The target is a Listeria protein containing a DUF1642 domain, and the sequence used here may be only part of the full protein. The binder is a helical miniprotein of 69 residues.

Target sequence: MTQKFQVGDRVQVIAESRLLTKKILEIDKDGEMYRIGTSSDNRWIHIYDLAPAQELFEVPQWFDDAYKEVISTYGDSESAKTQMIYYISRAGNGFAFYLDHSDTRVSYVDGATGYVTSNTMKLINAVQHGYTVEKEPLYRVPLTDEGRDGLLIALSYDEETDDSYEVVHVLSQVFSEENFYKLTEKQIRAYDERYWAFAVPVEEGEG

Starting binder: MESDKELRKKALKILETMKKARGTKEVYDLADEALEIIKEIKSRSDKKKLLQLLASVVRITIRRIEEEQ

Modelled complex:
């Protein structure tokens, strides 16, 4: 074999007369049997019954948020798919992208209509067959250099607390590791436009 | 498998020991130990509060040690 699957890869499984897409959890020592599925619902499958999964279209977070709102409103995944496809198709035919289930017509971001118009068929496919969500670029906002005590002052954000934004002393190790100190450009500018000048990109793959 | 309550209690105990530290190396060693515990806390609010408290205790304790020398 010139190509192997790795743990974490998505694969298609021929099972019970249909093709199912599942995640590889574990590979036996001989590389012939693969444990696939989820931690609570998995089985061992021979490599001959696996094929590479097709690459999923990547969507922005605001699109995923919009679809989750449709799911919450309509409750049934097939009804939600149908409704979301309608909204996408409507934008693809020259109308704005918006959701009908609210008295307020909410535009999710600037350029949402243009994005949906430009990607109409890909998004319809993505709703039907699944998608991945694009990670937004993240930034750290150090306001001082690290002092002799190993501390610096930085901006933090946590949407789950009453005071979402704080400017705090933080250990440099904590600053480099914790998600509280990794903010989007939008979050930084919303707190204070001038803080954007201090923003330093977080490298992709940083934990 | 430890609950957030048990993890918080452990972390706070380390912070109390840190307040009595006599040298900066001991402070940073205890901070590393506390961080390993705090990383396992599931409540984001509790985790954030403990990280802020840790930073405060480190800052105050280091200042005290440097002033005593």
């Amino acid at each position: 074999m010139t190509q192997k699957f790795q743990v974490g890869d998505r694969v298609q499984v021929i099972a019970e007369s249909r093709l199912l897409t599942k995640k590889i959890l574990e590979i036996d020592k001989d590389g012939e049997m693969y444990r696939i599925g989820t931690s609570s619902d998995n089985r061992w499958i021979h490599i001959y019954d696996l094929a590479p999964a097709q690459e999923l279209f990547e969507v922005p977070q605001w699109f995923d948020d919009a679809y989750k709102e449709v799911i919450s409103t309509y409750g049934d995944s097939e009804s939600a798919k149908t409704q979301m496809i309608y909204y996408i198709s409507r934008a693809g035919n020259g109308f704005a992208f918006y959701l009908d289930h609210s008295d307020t017509r909410v535009s999710y971001v600037d350029g949402a209509t243009g994005y949906v118009t430009s990607n109409t068929m890909k998004l319809i496919n993505a709703v039907q067959h699944g998608y991945t969500v694009e990670k937004e670029p993240l930034y750290r906002v150090p306001l001082t250099d690290e002092g002799r005590d190993g501390l610096l002052i930085a901006l933090s954000y946590d949407e789950e607390t009453d005071d979402s934004y704080e400017v705090v002393h933080v250990l440099s190790q904590v600053f480099s590791e914790e998600n509280f100190y990794k903010l989007t450009e939008k979050q930084i500018r919303a707190y204070d436009e001038r803080y954007w000048a201090f923003a330093v990109p977080v490298e992709e793959g940083e934990g | 498998m430890e609950s957030d309550k048990e993890l918080r209690k452990k972390a706070l105990k380390i912070l109390e020991t840190m307040k009595k530290a006599r040298g900066t190396k001991e402070v940073y060693d205890l901070a590393d130990e506390a961080l390993e515990i705090i990383k396992e806390i599931k409540s984001r609010s509790d985790k954030k509060k403990l990280l802020q408290l840790l930073a405060s205790v480190v800052r105050i304790t280091i200042r005290r040690i440097e002033e005593e020398q």

The site spans strands, loops and a helical stretch of the target. Leu151, Leu171, Val174 and Phe180 offer hydrophobic surface near His169, and around them lie Arg148 and many acidic residues, including Asp149, Asp158, Glu160, Glu166, Glu177 and Glu178. The binder meets this surface with its second and third helices. Throughout, residues numbered up to 69 are the binder's, and higher numbers are the target's.

All the structures and binding effects described here come from computation, and none has been measured. Each step modifies the incumbent, the best design so far, and is compared with it.

## Step 1: I65V

I65V seems not to matter for predicted binding. The substitution trims a methyl group from a position on helix 3 where neither isoleucine nor valine keeps in contact with the target. The starting design remains the incumbent.

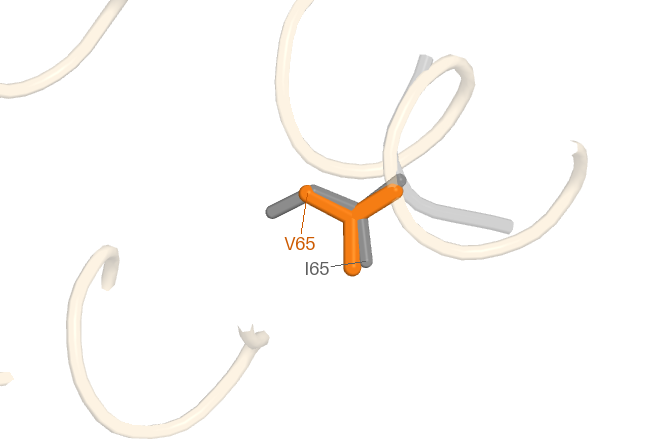
I65V, with no target residue near enough to draw; close-ups show the old side chain in gray, the new one in orange and target residues in blue. In every panel, a dashed line is a polar contact in that particular model; a bond that most other predictions lack is treated as absent in the text.

## Step 2: E66R

For E66R, the prediction is essentially unchanged binding. Glu66, on helix 3, forms a salt bridge with the target's Arg148. Arginine gives that up, but lies against Arg148 and hydrogen bonds to its backbone. The new contacts may offset the lost ion pair. Glu66 stays.

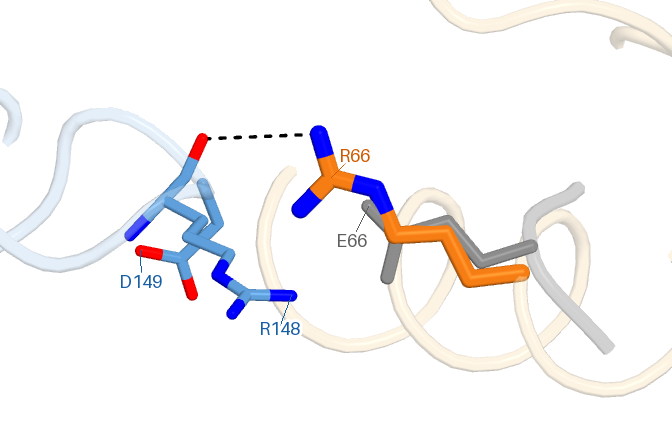
E66R beside the target's Arg148 and Asp149.

## Step 3: R59T

The thing to know about R59T is that it greatly weakens the predicted interaction. Arg59 extends from helix 3 to rest against the target's Leu151 and His169. Threonine is much shorter and probably cannot span that distance, though the variant's placement is too uncertain for its contacts to be read. Arg59 is retained.

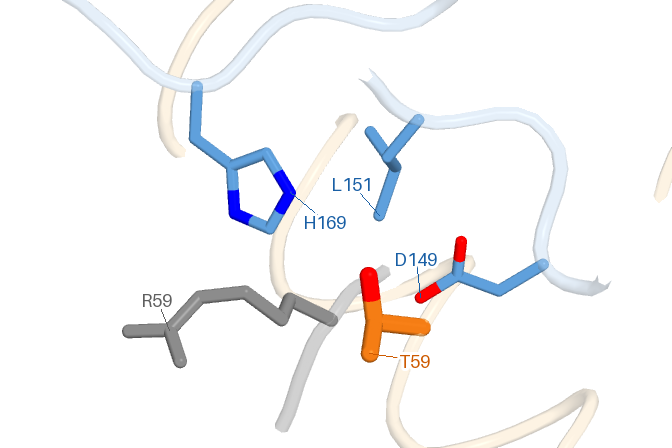
R59T with the target's Asp149, Leu151 and His169.

## Step 4: L35W

Introducing L35W raises the binder's predicted affinity. Leu35, on helix 2, touches only the target's Val174. Tryptophan spreads across Gln173, Val174 and Glu177 and adds a hydrogen bond to Glu178. Its indole ring combines a broad face with an NH donor, which plausibly suits a hydrophobic spot bordered by acids. On helix 3, Ala55 also comes into contact with the target's His169. This variant becomes the incumbent.

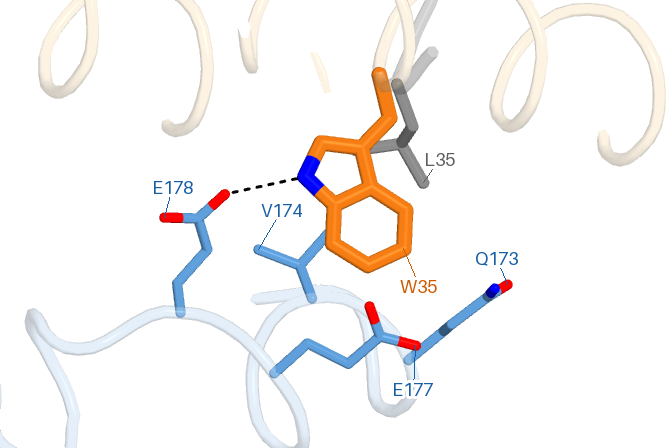
L35W with the target's Gln173, Val174, Glu177 and Glu178.

## Step 5: R44Y

R44Y pushes predicted binding downward. Arg44, on helix 3, forms salt bridges with Asp158 and Glu160 in a target loop. Tyrosine lies against Glu160 and Phe180 but makes no polar bond to either acid, which is the likely cost. The incumbent keeps Arg44.

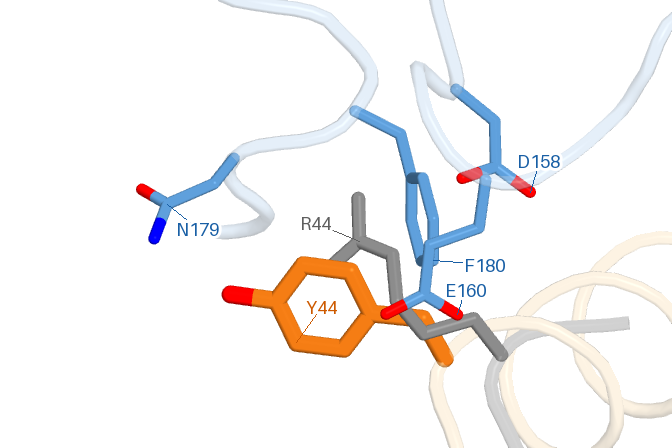
R44Y with the target's Asp158, Glu160, Asn179 and Phe180.

## Step 6: I62Y

I62Y appears to help binding in the model. Ile62, on helix 3, contacts the target's Asp149. Tyrosine keeps that contact, extends onto Arg148 and hydrogen bonds to the Arg148 backbone. A flat ring probably covers this loop better than a short branched side chain does. The new incumbent carries Trp35 and Tyr62.

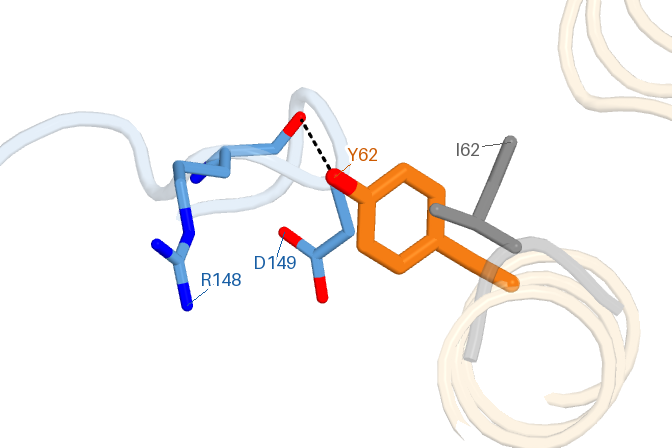
I62Y beside the target's Arg148 and Asp149.

## Step 7: Y28F and S56D

The predicted call on Y28F with S56D is no real change in binding. On helix 2, Tyr28 rests against the target's Asp149 and hydrogen bonds to its backbone. Phenylalanine keeps the ring contact but has no hydroxyl to make the bond. Position 56, on helix 3, does not engage the target as either residue. The Tyr28 hydrogen bond therefore looks dispensable, at least in this pairing. Neither substitution is kept.

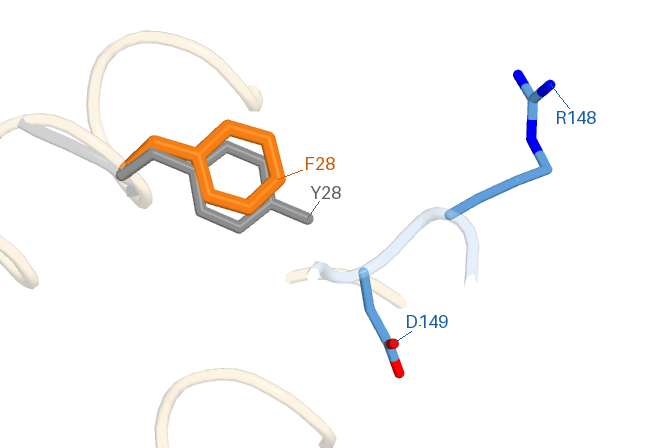
Y28F near the target's Arg148 and Asp149, with the old binder laid onto the new pose.

## Step 8: Q52H

Q52H leaves the modelled interaction much as it was. Gln52, on helix 3, hydrogen bonds to the target's Glu166 and touches Val168, and histidine does both as well. Either side chain can donate a hydrogen bond to a carboxylate, which may be why they are interchangeable here. The incumbent stands.

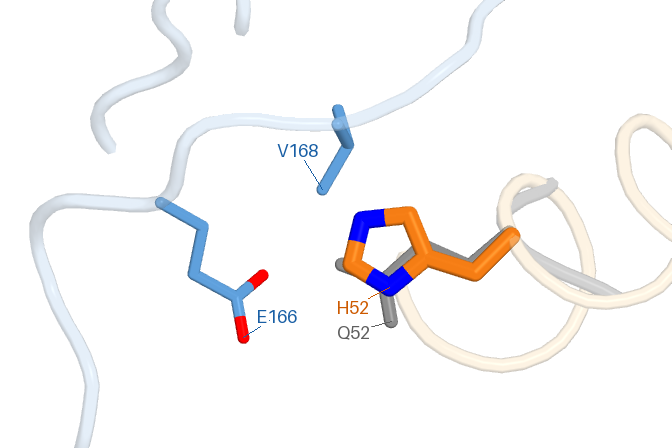
Q52H with the target's Glu166 and Val168.

## Step 9: T61S

With T61S, the binder keeps about the same predicted affinity. Position 61 belongs to helix 3, but sharing a helix with interface residues does not put a side chain in the interface: neither threonine nor serine holds a contact with the target. Thr61 stays.

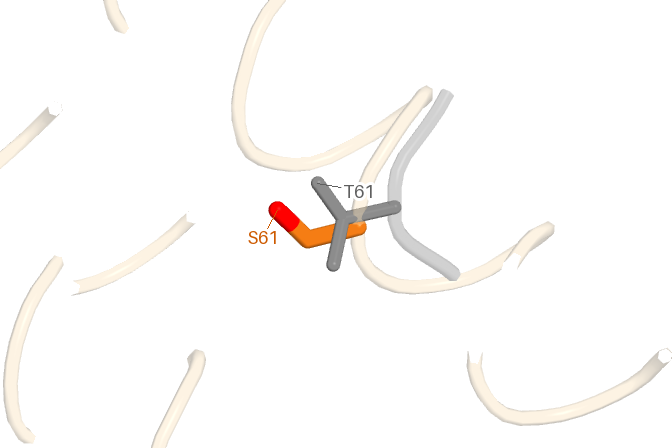
T61S, with no target residue near enough to draw.

## Step 10: Y62F

Y62F moves predicted binding very little. Phenylalanine loses the hydrogen bond to the target's Arg148 backbone but still covers Arg148 and Asp149. This suggests that the ring supplied most of the gain in step 6. One caveat is that the binder's Tyr28 shifts its own hydrogen bond from the Asp149 backbone to that of Arg148, and may compensate. The incumbent keeps Tyr62.

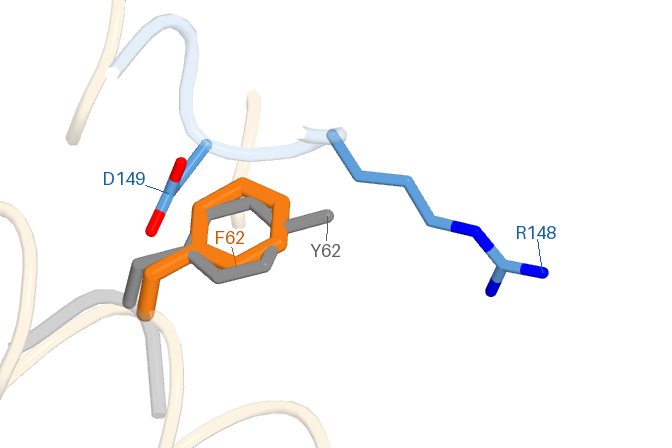
Y62F beside the target's Arg148 and Asp149.

## Step 11: R59S and Y62E

Together, R59S and Y62E seem to hurt predicted binding badly. In the incumbent, Arg59 lies against the target's Leu151 and His169 and hydrogen bonds to the latter, whereas serine only grazes Asp149 and Leu151. Glutamate at 62 loses the contacts with Arg148 and puts a negative charge beside Asp149. Shortening Arg59 was very costly on its own in step 3, but the two effects cannot be separated here. Both substitutions are dropped.

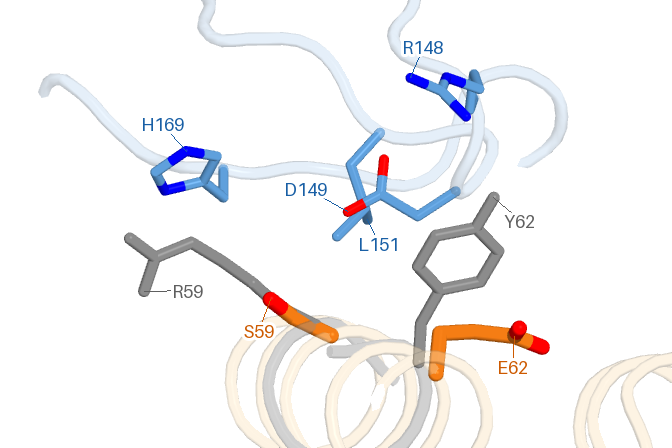
R59S and Y62E with the target's Arg148, Asp149, Leu151 and His169.

## Step 12: I37V and Q52N

The prediction for I37V with Q52N is enhanced binding. Position 37, on helix 2, has no lasting target contact before or after. Asn52 keeps the hydrogen bond to the target's Glu166 but no longer touches Val168. Elsewhere, the binder's Trp35 gains packing against Glu178, and Arg44 against Asp158 and Phe180. Similar shifts appear in steps with no benefit, so the contacts do not explain the gain, and neither substitution can be credited alone. Both join the incumbent.

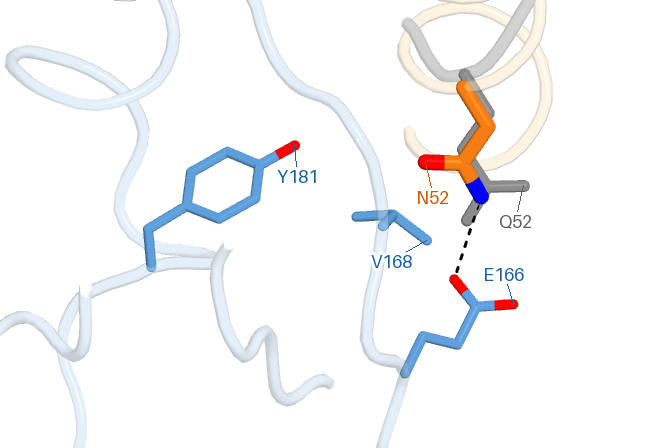
Q52N with the target's Glu166, Val168 and Tyr181.

## Step 13: R44S

R44S has little effect on the predicted interaction. Serine replaces the salt bridges to the target's Asp158 and Glu160 with hydrogen bonds to the same residues, and it still touches Phe180. Read alongside step 5, this suggests that the loop needs a polar partner for its acids more than it needs a positive charge. Arg44 stays in the incumbent.

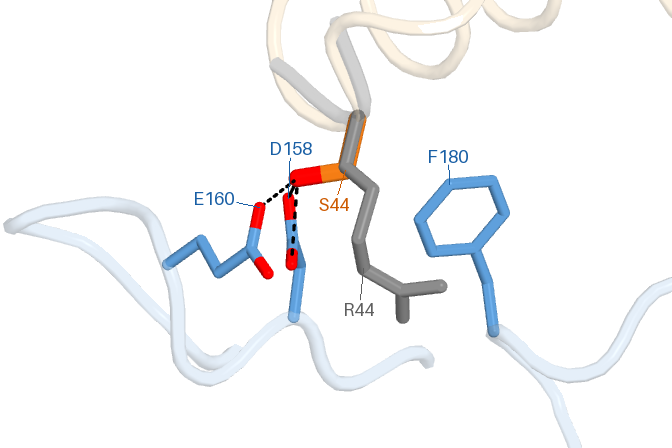
R44S with the target's Asp158, Glu160 and Phe180.

## Step 14: S45T and A55I

Introducing S45T and A55I sharply lowers predicted affinity. Both sit on helix 3. Ser45 only brushes the target's Thr161, and threonine loses even that. Ala55 rests against His169, and isoleucine reaches Leu151 as well. Despite the added contact, a branched side chain may crowd a place where the helix lies close to the target, although S45T could share the blame. The incumbent is unchanged.

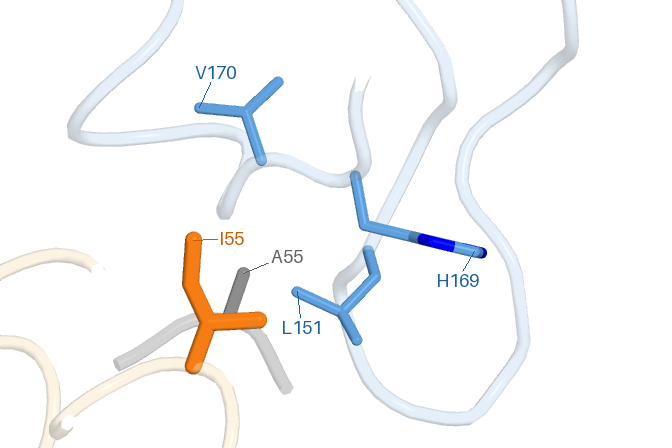
A55I with the target's Leu151, His169 and Val170.

## Step 15: K39A and L51A

K39A and L51A together push predicted binding down. Lys39, on helix 2, makes only glancing contact with the target's Glu177 and Glu178 in the incumbent. Leu51, on helix 3, nestles against Val174, Glu178 and Phe180. Neither alanine engages the target. Losing leucine's hydrophobic packing is the likelier cause, but it is not tested alone. Neither substitution is kept.

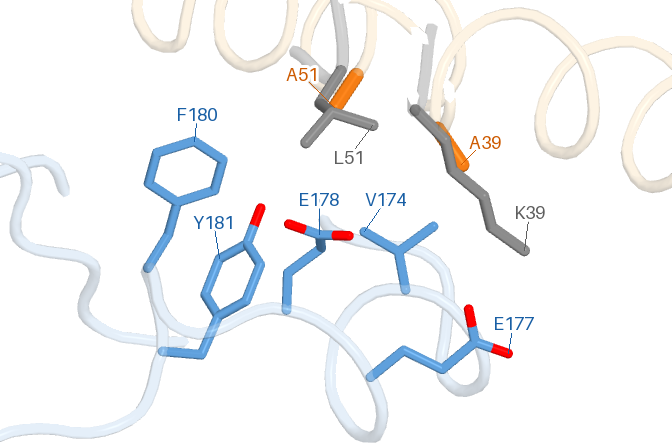
K39A and L51A with the target's Val174, Glu177, Glu178, Phe180 and Tyr181.

## Step 16: A55R and E66M

A55R with E66M appears to do major harm to predicted binding. Arg55 touches the target's Val168 and His169 and hydrogen bonds to the His169 backbone. Met66 gives up the salt bridge to Arg148 with nothing in its place. As in step 14, a larger residue at 55 adds contacts while the design fares much worse, which hints at crowding, though the lost contact at 66 may contribute. Both substitutions are dropped.

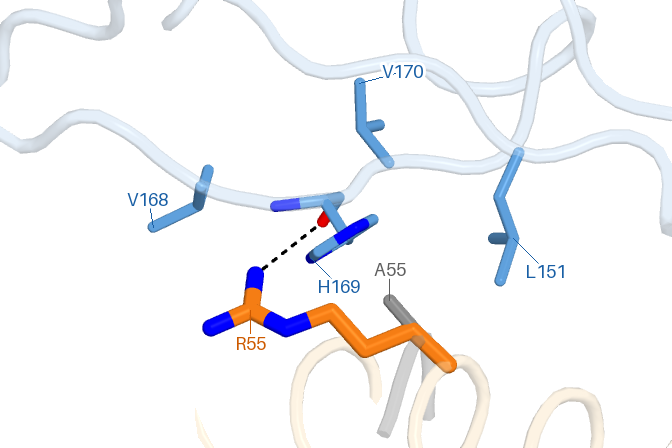
A55R with the target's Leu151, Val168, His169 and Val170.

## The resulting design

The best design is the incumbent from step 12, carrying L35W, I37V, Q52N and I62Y. It is predicted to bind far better than the starting design, and its interface is modelled with confidence.

Final binder: MESDKELRKKALKILETMKKARGTKEVYDLADEAWEVIKEIKSRSDKKKLLNLLASVVRITYRRIEEEQ

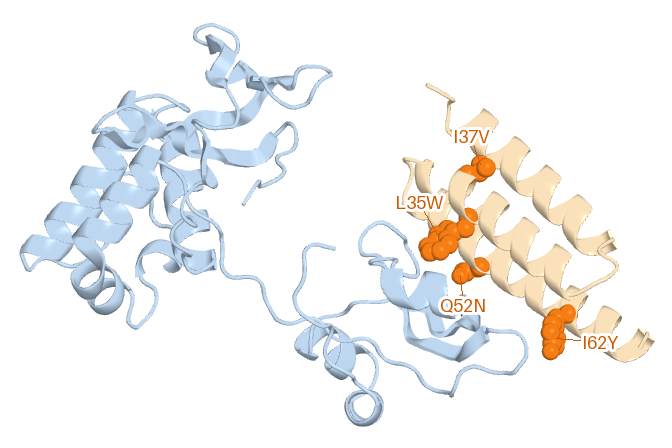
The whole final complex, with the target in pale blue, the binder in pale orange and the side chains that differ from the start as orange spheres.

## What this target wants

The predictions favor broad aromatic side chains at two binder positions: tryptophan at 35, over the target's Gln173, Val174, Glu177 and Glu178, and tyrosine or phenylalanine at 62, over Arg148 and Asp149. They also favor keeping Arg59 against Leu151 and His169. On evidence from paired substitutions only, position 51 should keep a hydrophobic side chain such as leucine, and 55 should stay small. The binder's Leu54 and Val58 cover the target's Leu171, and its Lys47 and Lys48 pair with Glu178 and Glu166, but none of these is varied.

The polar contacts allow more choice. Arginine or serine at 44 serves the target's Asp158 and Glu160, and glutamine, histidine or asparagine at 52 can bond to Glu166. Position 66 reaches Arg148 as either glutamate or arginine, and 28 appears to accept tyrosine or phenylalanine against Asp149. Conservative changes at 61 and 65 make little difference.

The predictions argue against shortening Arg59 or putting tyrosine at 44 and, less directly, against bulk at 55, alanine at 51 and an acid at 62.